Side-chain requirements for a minibinder against a bacterial (p)ppGpp synthase/HD superfamily hydrolase

A binder that covers a mixed protein surface has to bury nonpolar groups without stranding the charges and backbone groups beside them, since any polar atom taken out of water needs a new partner. The site considered here, on a bacterial (p)ppGpp synthase/HD superfamily hydrolase, poses this problem. Its helices and loops place leucine, valine and proline among acidic, basic and neutral polar residues. The binder is a 78-residue miniprotein that meets this surface with two helices.

The target has the sequence MIVETAKAIARKYHQGQADKARVDYFSGHLTAVASQFHDNELAKAIAYLHDIIEDCDIAPKQLESELMAGGITEQKASTISRVVQLLTKPDVDYFAYLETVKADPLAKVVKLADLTHNMDRSRLNSVSEKDEMRLAKYAKAYAFLTDRHNNPQPTP

The starting binder has the sequence DDDDDDDDDDEIENKRIILMMKILVALAKMLQRAEEEADDEESSGRARFIKSILGMFEEYFWLFMRRIRRRRKGRDDR

Structure prediction before any mutation:
């Protein structure tokens, strides 16, 4: 129920949206990220919803209300909405942002799944020099989030 | 506003954004602990109070971010 509700909301709000490769955003990116979760229903739901605030200008309270209307408890709906907000990247220093993501276990695992999909070179027909720079940045972000030692990274 | 002023304002705003995200994480951890420790009416009331504060802060942060995003988008020209 949690996953099916989140999936329905994501499908509704991202209807007609495509990524840069013109692939449907819901069935492409969002489903690919969510498919990495099997037993963690909260993380899977968050994966479907992780771009909804950024892309669809939905308020966290509105997201929370729609989740509850689908039968999700207030506590779980509030958790999902908060983590989706944490995953909504501001235009700030990237590693300062990642530090806040690393501090939340749900945000961290969903961000790792997002990075895994974004680093999947097989979904690109050709890899430009700009794509190589982006892939390197994603690999560094992944290493930062999985680092169990608190080793600060220099900001660019 | 001058372009130089916009860059300085963005840097100050970015520091505020990071601080608010850290506060959001801290409030969420406080709520988790309060909910785990709630076993009577007083401690359950404390958890509800923290939840209310977190909810208000989440809404404020979203409104703050939306205004910044819209303003910066207008400057970047599409």
């Amino acid at each position: 129920m949690i996953v099916e509700t989140a999936k329905a909301i994501a499908r509704k709000y991202h209807q007609g949206q495509a990524d840069k490769a013109r692939v449907d955003y819901f069935s492409g990116h969002l489903t690919a990220v969510a498919s990495q979760f099997h037993d963690n229903e909260l993380a899977k739901a968050i994966a479907y919803l992780h771009d909804i605030i950024e892309d669809c200008d939905i308020a966290p309270k509105q997201l929370e209300s729609e989740l509850m209307a689908g039968g999700i408890t207030e506590q779980k709906a509030s958790t999902i909405s908060r983590v989706v907000q944490l995953l909504t990247k501001p235009d700030v220093d990237y590693f300062a942002y990642l530090e806040t993501v690393k501090a939340d276990p749900l945000a961290k695992v969903v961000k790792l799944a997002d990075l895994t999909h974004n680093m999947d070179r097989s979904r690109l027909n050709s890899v430009s020099e700009k794509d190589e720079m982006r892939l390197a940045k994603y690999a560094k972000a992944y290493a930062f989030l999985t680092d169990r030692h608190n080793n600060p990274q220099p900001t660019p | 506003d001058d372009d130089d002023d916009d860059d300085d304002d963005d840097e100050i705003e970015n520091k505020r954004i990071i601080l608010m995200m850290k506060i959001l994480v801290a409030l969420a951890k406080m709520l988790q602990r309060a909910e785990e420790e709630a076993d009577d009416e007083e401690s359950s009331g404390r958890a509800r109070f923290i939840k209310s504060i977190l909810g208000m802060f989440e809404e404020y942060f979203w409104l703050f971010m939306r205004r910044i995003r819209r303003r910066r988008k207008g400057r970047d020209d599409r």

Nothing here is measured in a laboratory: the structures are computed, and each effect is judged from a predicted interface.

At the outset, the binder's first helix lays I17, I18, M21, L24 and V25 across a patch formed by target L86, P90, V92 and their neighbours. Its second helix runs past target R82 and Q85 and brings W62 and several arginines to the loops carrying target D57 and D91. Mutations always refer to the binder. Each design is compared with the parent sequence, meaning the best one up to that point.

The first design carries E35N and is less likely to bind, by the model. Position 35, on the first helix, only grazes target Q75 as either glutamate or asparagine. Far away, binder N14 loses its hydrogen bond to the backbone of target D91. The local contacts do not explain the decline, and the starting sequence remains the parent.

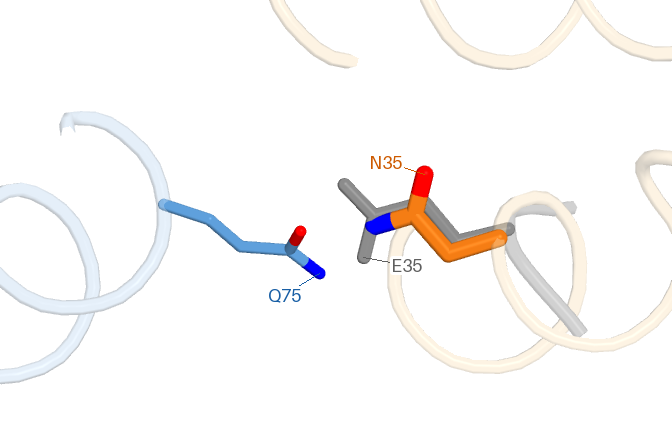
E35N beside target Q75, with the old side chain in gray, the new one in orange and target residues in blue. These views use one predicted model apiece and draw its polar contacts as dashes; the discussion ignores those that don't recur across predictions.

With E58N, the modelled interaction gets much stronger. The glutamate, on the second helix, merely rests against target R82. The asparagine keeps that contact, adds target P60, and hydrogen-bonds to target S81 and, through a backbone interaction, to Q85. Binder E59 also begins to touch target K61 and bond to its backbone. An amide can both donate and accept hydrogen bonds, so it probably suits this polar spot better than a carboxylate, which only accepts and is costly to remove from water. This design becomes the parent sequence.

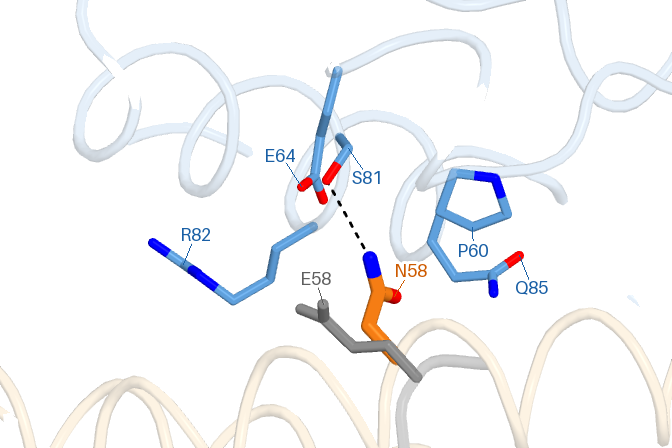
E58N among target P60, E64, S81, R82 and Q85.

The combination V25F/K29E/L54D/R72H is predicted to impair binding severely, and the model cannot place the binder with confidence. In the parent, binder V25 fits against target L86, T100 and A103, K29 touches target A103, L54 lies along target R82, and R72 pairs with target D91. Crowding by the phenylalanine, lost nonpolar contact at 54 or loss of the salt bridge could each contribute, but these cannot be separated.

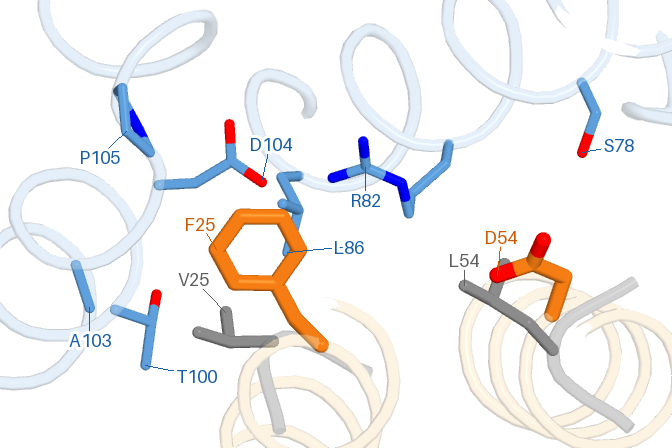
V25F and L54D overlaid on the parent's pose, near target S78, R82, L86, T100 and A103.

W62Y leaves predicted binding essentially unchanged. The tryptophan covers target I53 and the loop from D57 to P60, bonding to the backbone of I58. Tyrosine covers much the same surface and bonds to the side chain and backbone of target D57, while binder R66 loses its salt bridge to that aspartate. Either polar aromatic ring appears to serve, and the parent keeps tryptophan.

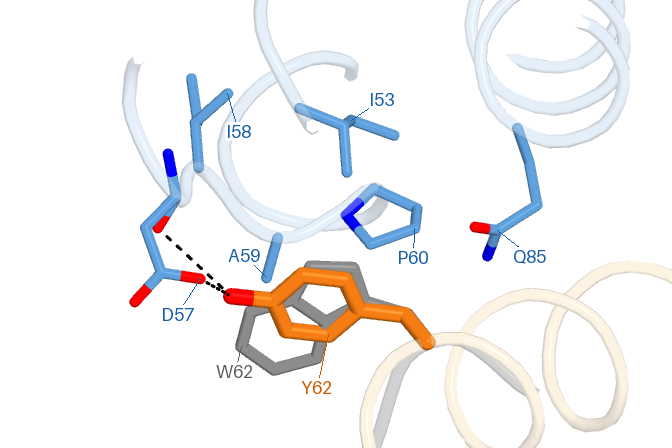
W62Y against target I53, D57, I58, A59 and P60.

For K29R/K51R/F61L/R67A, predicted binding is improved. Binder R29 bonds to the backbone of target A103, which the lysine only touched. R51 lies across target E74, Q75 and S78, whereas K51 scarcely reached Q75. Leucine at 61 retains the contact with target Q85, position 67 has no lasting contact in either form, and binder R66 now rests against target D57. Arginine's reach and broad guanidinium group offer a plausible explanation, although no mutation is isolated. All four pass into the new parent sequence.

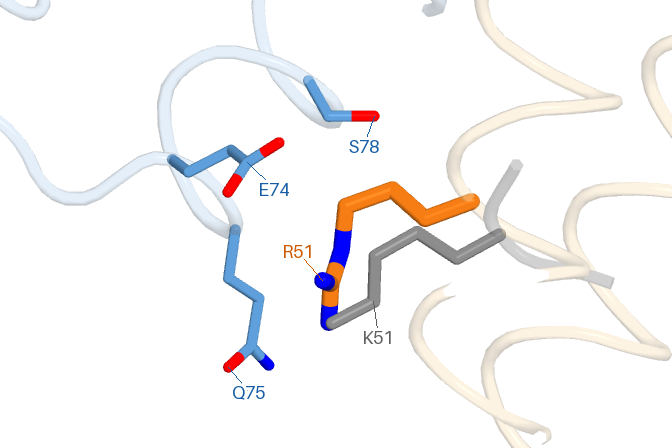
K51R alongside target E74, Q75 and S78.

On this new parent, W62Y again makes no appreciable difference to the prediction. The ring stays on target I58, A59 and P60, adds I53, and exchanges hydrogen bonding to target I58 for bonding to D57. Binder R66 packs less closely on D57. The trade seems even in both backgrounds, and W62 stays.

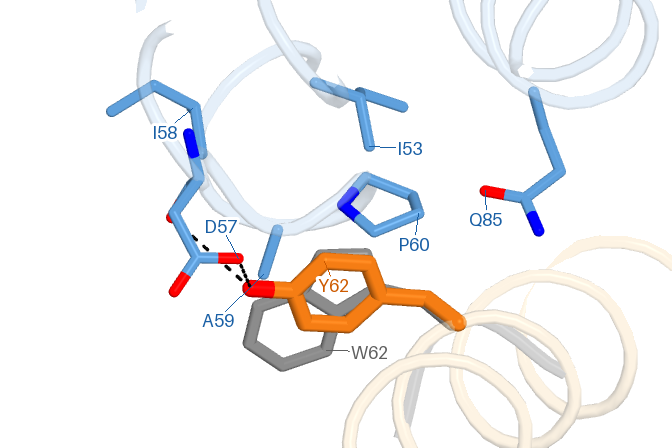
W62Y in the updated parent, beside target I53 and the loop from D57 to P60.

The modelled interaction gets weaker with N14M/I17V/E59Y/R72H. Binder M14 touches target D91 and V92 but lacks the asparagine's bond to the D91 backbone, and V17 keeps target P90 while losing V92. Y59 no longer holds target K61, and H72 gives up both the salt bridge and the backbone bond to target D91. The loss of polar anchors on the target's D91 loop and at K61 is a likely cause, and the set is dropped.

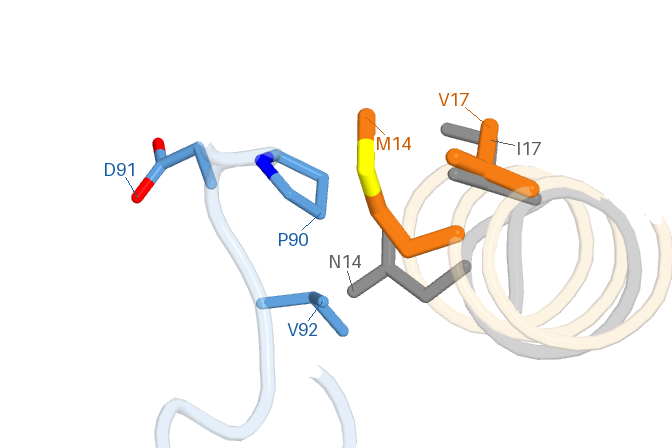
N14M and I17V next to target P90, D91 and V92.

The design I18E/A28F/R29L/G55S is much less likely to bind, by the model. Binder E18 puts a charge against target V92 and A96 and loses the isoleucine's contact with Y97. L29 cannot make the arginine's bond to target A103, from which binder V25 also withdraws. F28 touches target R82 as alanine did, and S55 gains a hydrogen bond to target E64. A carboxylate on the nonpolar patch and a loosened hold on A103 may well outweigh that gain.

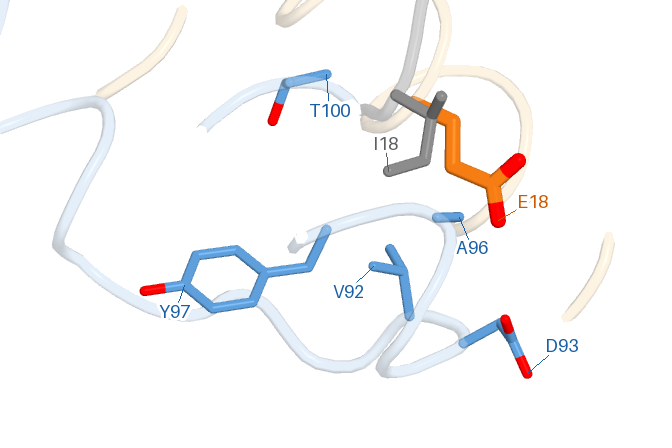
I18E facing target V92, D93, A96, Y97 and T100.

R66K has little effect on predicted binding. Lysine preserves the salt bridge from the second helix to target D57, although the closer packing disappears, as does the bridge from binder R70. The interface evidently tolerates fewer charged partners for this aspartate, and the parent is retained.

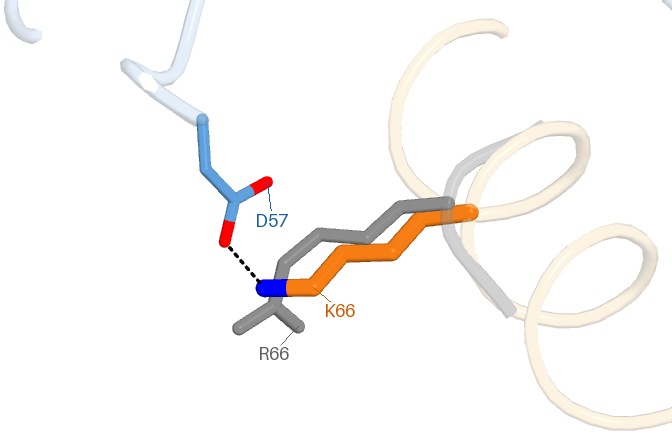
R66K beside target D57.

With N14Y/E35D/W62Y/R66Q, predicted binding is sharply reduced. Binder Y14 still bonds to the backbone of target D91, and D35 still bonds to target Q75, though with less packing. Y62 now makes no hydrogen bond to the target. Q66 bonds to target D57, but the salt bridges from positions 66 and 70 are gone. Binder I17 also loses target V92, and R72 its bond to the D91 backbone. Since W62Y alone is neutral, the other mutations or their combination probably account for the decline.

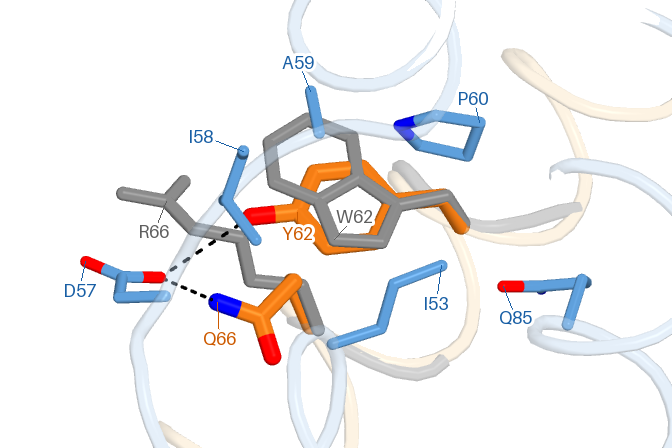
W62Y and R66Q near target I53, D57, I58, A59 and P60.

By the model, R69K is about as likely to bind as the parent. Arginine at this point on the second helix only brushes target D57, while lysine forms a salt bridge with target E54. An exposed ion pair competes with water and may yield little net energy. The mutation is not kept.

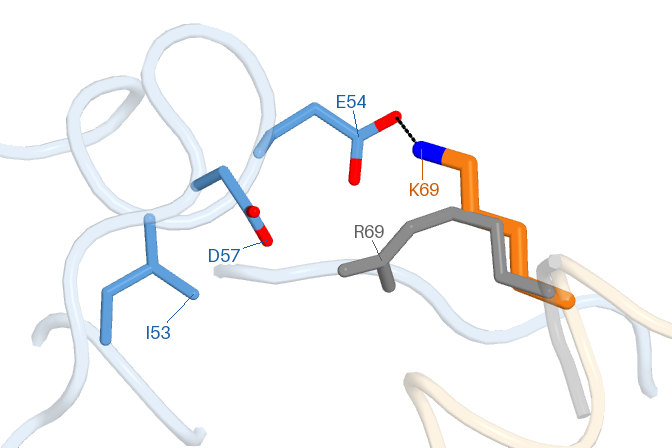
R69K near target I53, E54 and D57.

Predicted binding is also about the same for I17V/G55A/R69Y/R70M. Binder V17 keeps target P90 and V92, and A55 grazes target E64 where glycine grazed K61. Neither Y69 nor M70 holds on to the target, so the R70 salt bridge to D57 is lost, along with the bond from binder W62 to target I58. These polar contacts appear dispensable here, but the parent stays.

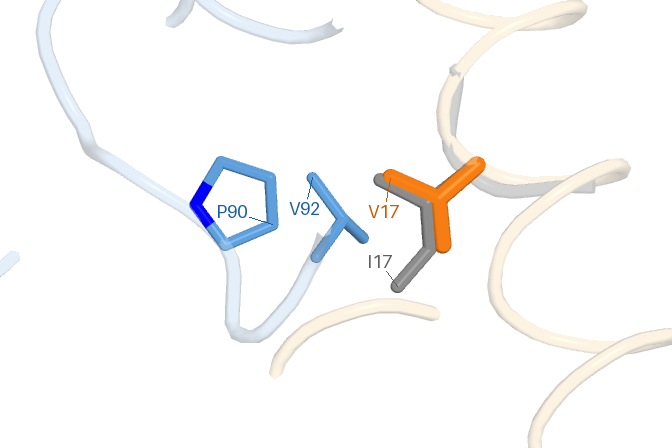
I17V against target P90 and V92.

The modelled interaction becomes far weaker with N58Q/E59L/L61F/R72K. Binder Q58 still bonds to target Q85 and touches R82 as well, but loses the bond to S81. L59 lets go of target K61, and K72 retains the salt bridge to target D91 without the backbone bond. F61 touches target Q85, as it did in earlier parents. Binder V25 shifts from target A103 to T100, R51 leaves target Q75, and W62 gains contact with target D57. The longer amide may fit poorly beside S81, although the losses at 59 and 72 could matter as much.

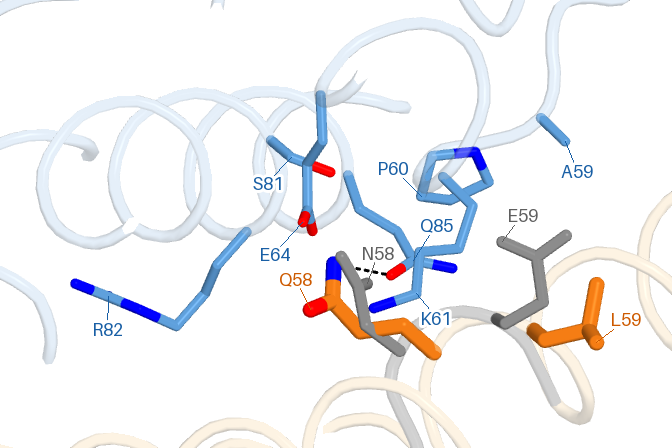
N58Q and E59L near target P60, K61, E64, S81, R82 and Q85.

N14L/L24Q/M56D/E59Q is predicted to impair binding. Binder Q24 gains hydrogen bonds to target R82 but leaves Q85, D56 forms a salt bridge with target K61, and Q59 preserves the glutamate's contacts. However, L14 cannot bond to the backbone of target D91, I17 loses target V92, and N58 moves from target P60 and S81 toward R82. The new polar contacts seem not to repay the disturbance of existing ones, and the design is set aside.

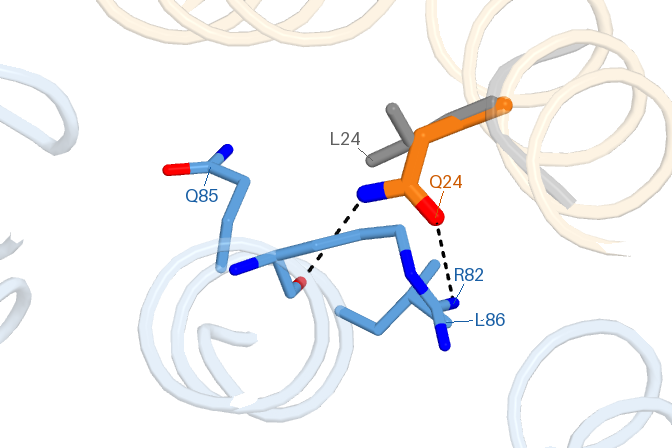
L24Q beside target R82, Q85 and L86.

M21K produces no clear change in predicted binding. The methionine sits amid target L86, P90, Y97 and T100. Lysine keeps all but Y97 and bonds to the backbone of target Q85, L86 and T88, while binder I17 and I18 lose target V92. Its hydrocarbon stem probably stands in for methionine, with backbone carbonyls compensating the charged tip. The parent keeps M21.

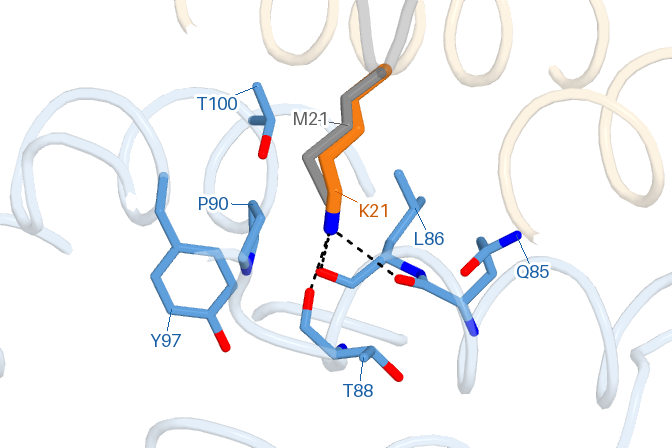
M21K among target Q85, L86, T88, P90, Y97 and T100.

With K22R, the modelled interaction is no stronger or weaker to any clear degree. Lysine at this edge of the first helix skims target E99 and T100, and arginine skims only T100. Neither engages the target enough to suggest a preference, and K22 remains.

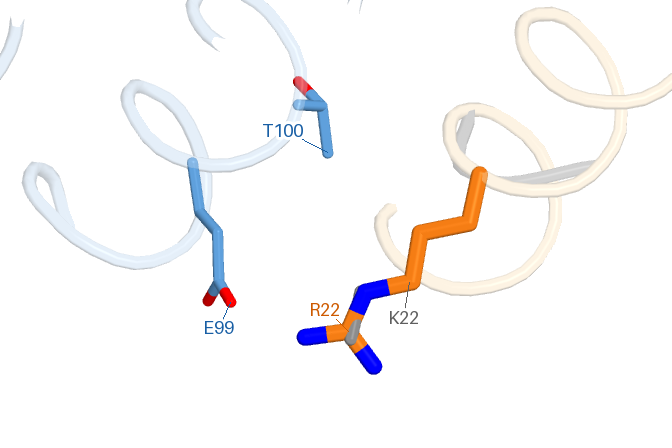
K22R near target E99 and T100.

R66L likewise leaves predicted binding about where it was. Leucine hardly reaches target D57, and the salt bridges from both binder R66 and R70 disappear. Together with R66K, this suggests that charge pairing with D57 contributes little, and that its loss alone does not explain the earlier design containing R66Q. The parent is unchanged.

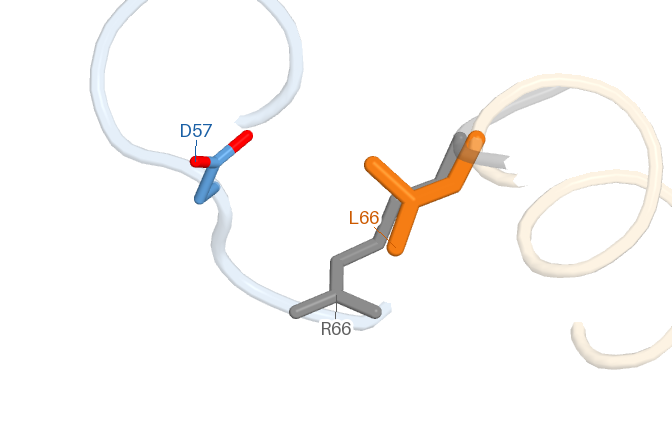
R66L beside target D57.

For N14Y/I17F/E35Y/L61Q, predicted binding is greatly reduced, and no reliable arrangement of the complex emerges. In the parent, binder N14 and I17 fit against the target loop from P90 to V92, E35 bonds to target Q75, and L61 touches target Q85. Two aromatic rings might crowd that loop, but without a dependable structure this is conjecture.

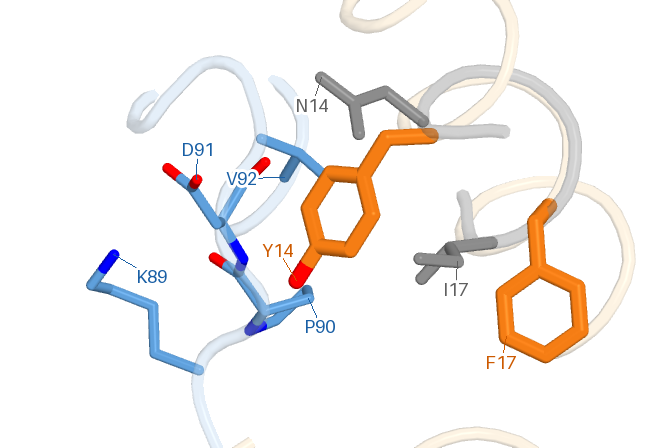
N14Y and I17F overlaid on the parent's pose, near target K89, P90, D91 and V92.

I17V by itself leaves predicted binding practically unchanged and is not adopted. The shorter side chain keeps target P90 and loses V92. That contact thus seems expendable, which points to the other mutations, or their combination, as the cause of the decline with N14M/I17V/E59Y/R72H.

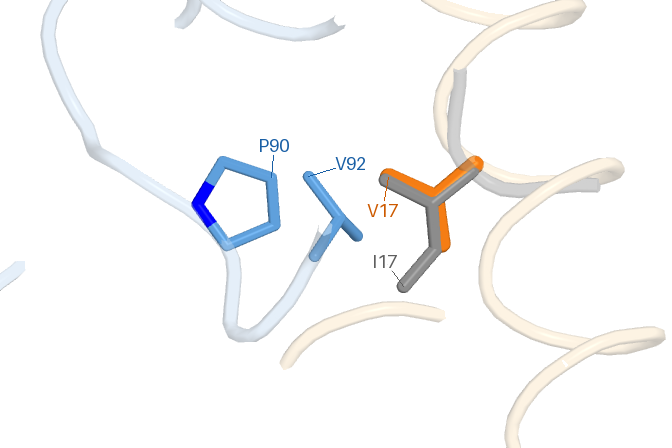
I17V alone, next to target P90 and V92.

The best design overall combines E58N with K29R/K51R/F61L/R67A. Its interface is predicted with confidence, and by the model it is far more likely to bind than the starting sequence.

Its sequence is DDDDDDDDDDEIENKRIILMMKILVALARMLQRAEEEADDEESSGRARFIRSILGMFNEYLWLFMRAIRRRRKGRDDR

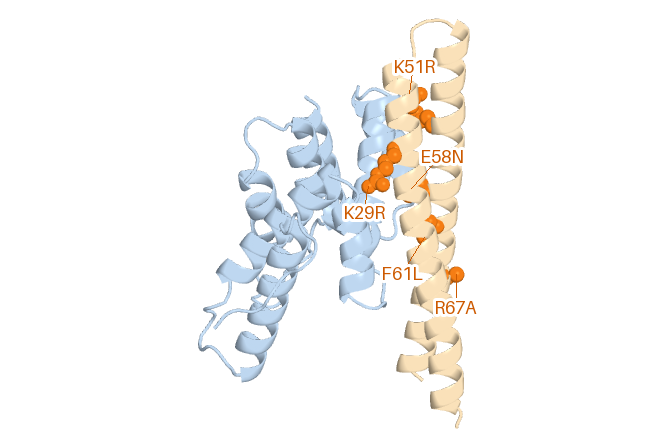
The final complex, with the target in pale blue, the binder in pale orange and side chains that differ from the start as orange spheres.

Against this target, the predictions favor a largely aliphatic first helix, with binder positions 17, 18, 21, 24 and 25 covering target L86, P90, V92, A96 and Y97. Valine is tolerated at 17, as is lysine at 21, where backbone groups can receive its charge. On the second helix, the clearest preference is for asparagine over glutamate at 58, facing target S81 and Q85, while either tryptophan or tyrosine at 62 can cover target I58 to P60. Arginines at 29 and 51, reaching target A103 and the helix around Q75, are favored as part of a group that includes L61 and A67.

The predictions also favor keeping binder E35 near target Q75 and, on evidence from combined mutations only, N14 and R72 at target D91 and E59 at target K61. With the same reservation, they argue against acids at 18 and 54, bulky rings at 14, 17 and 25, and a longer amide at 58. Binder positions 22, 66, 69 and 70 appear permissive, and salt bridges to target D57 or E54 offer little predicted gain.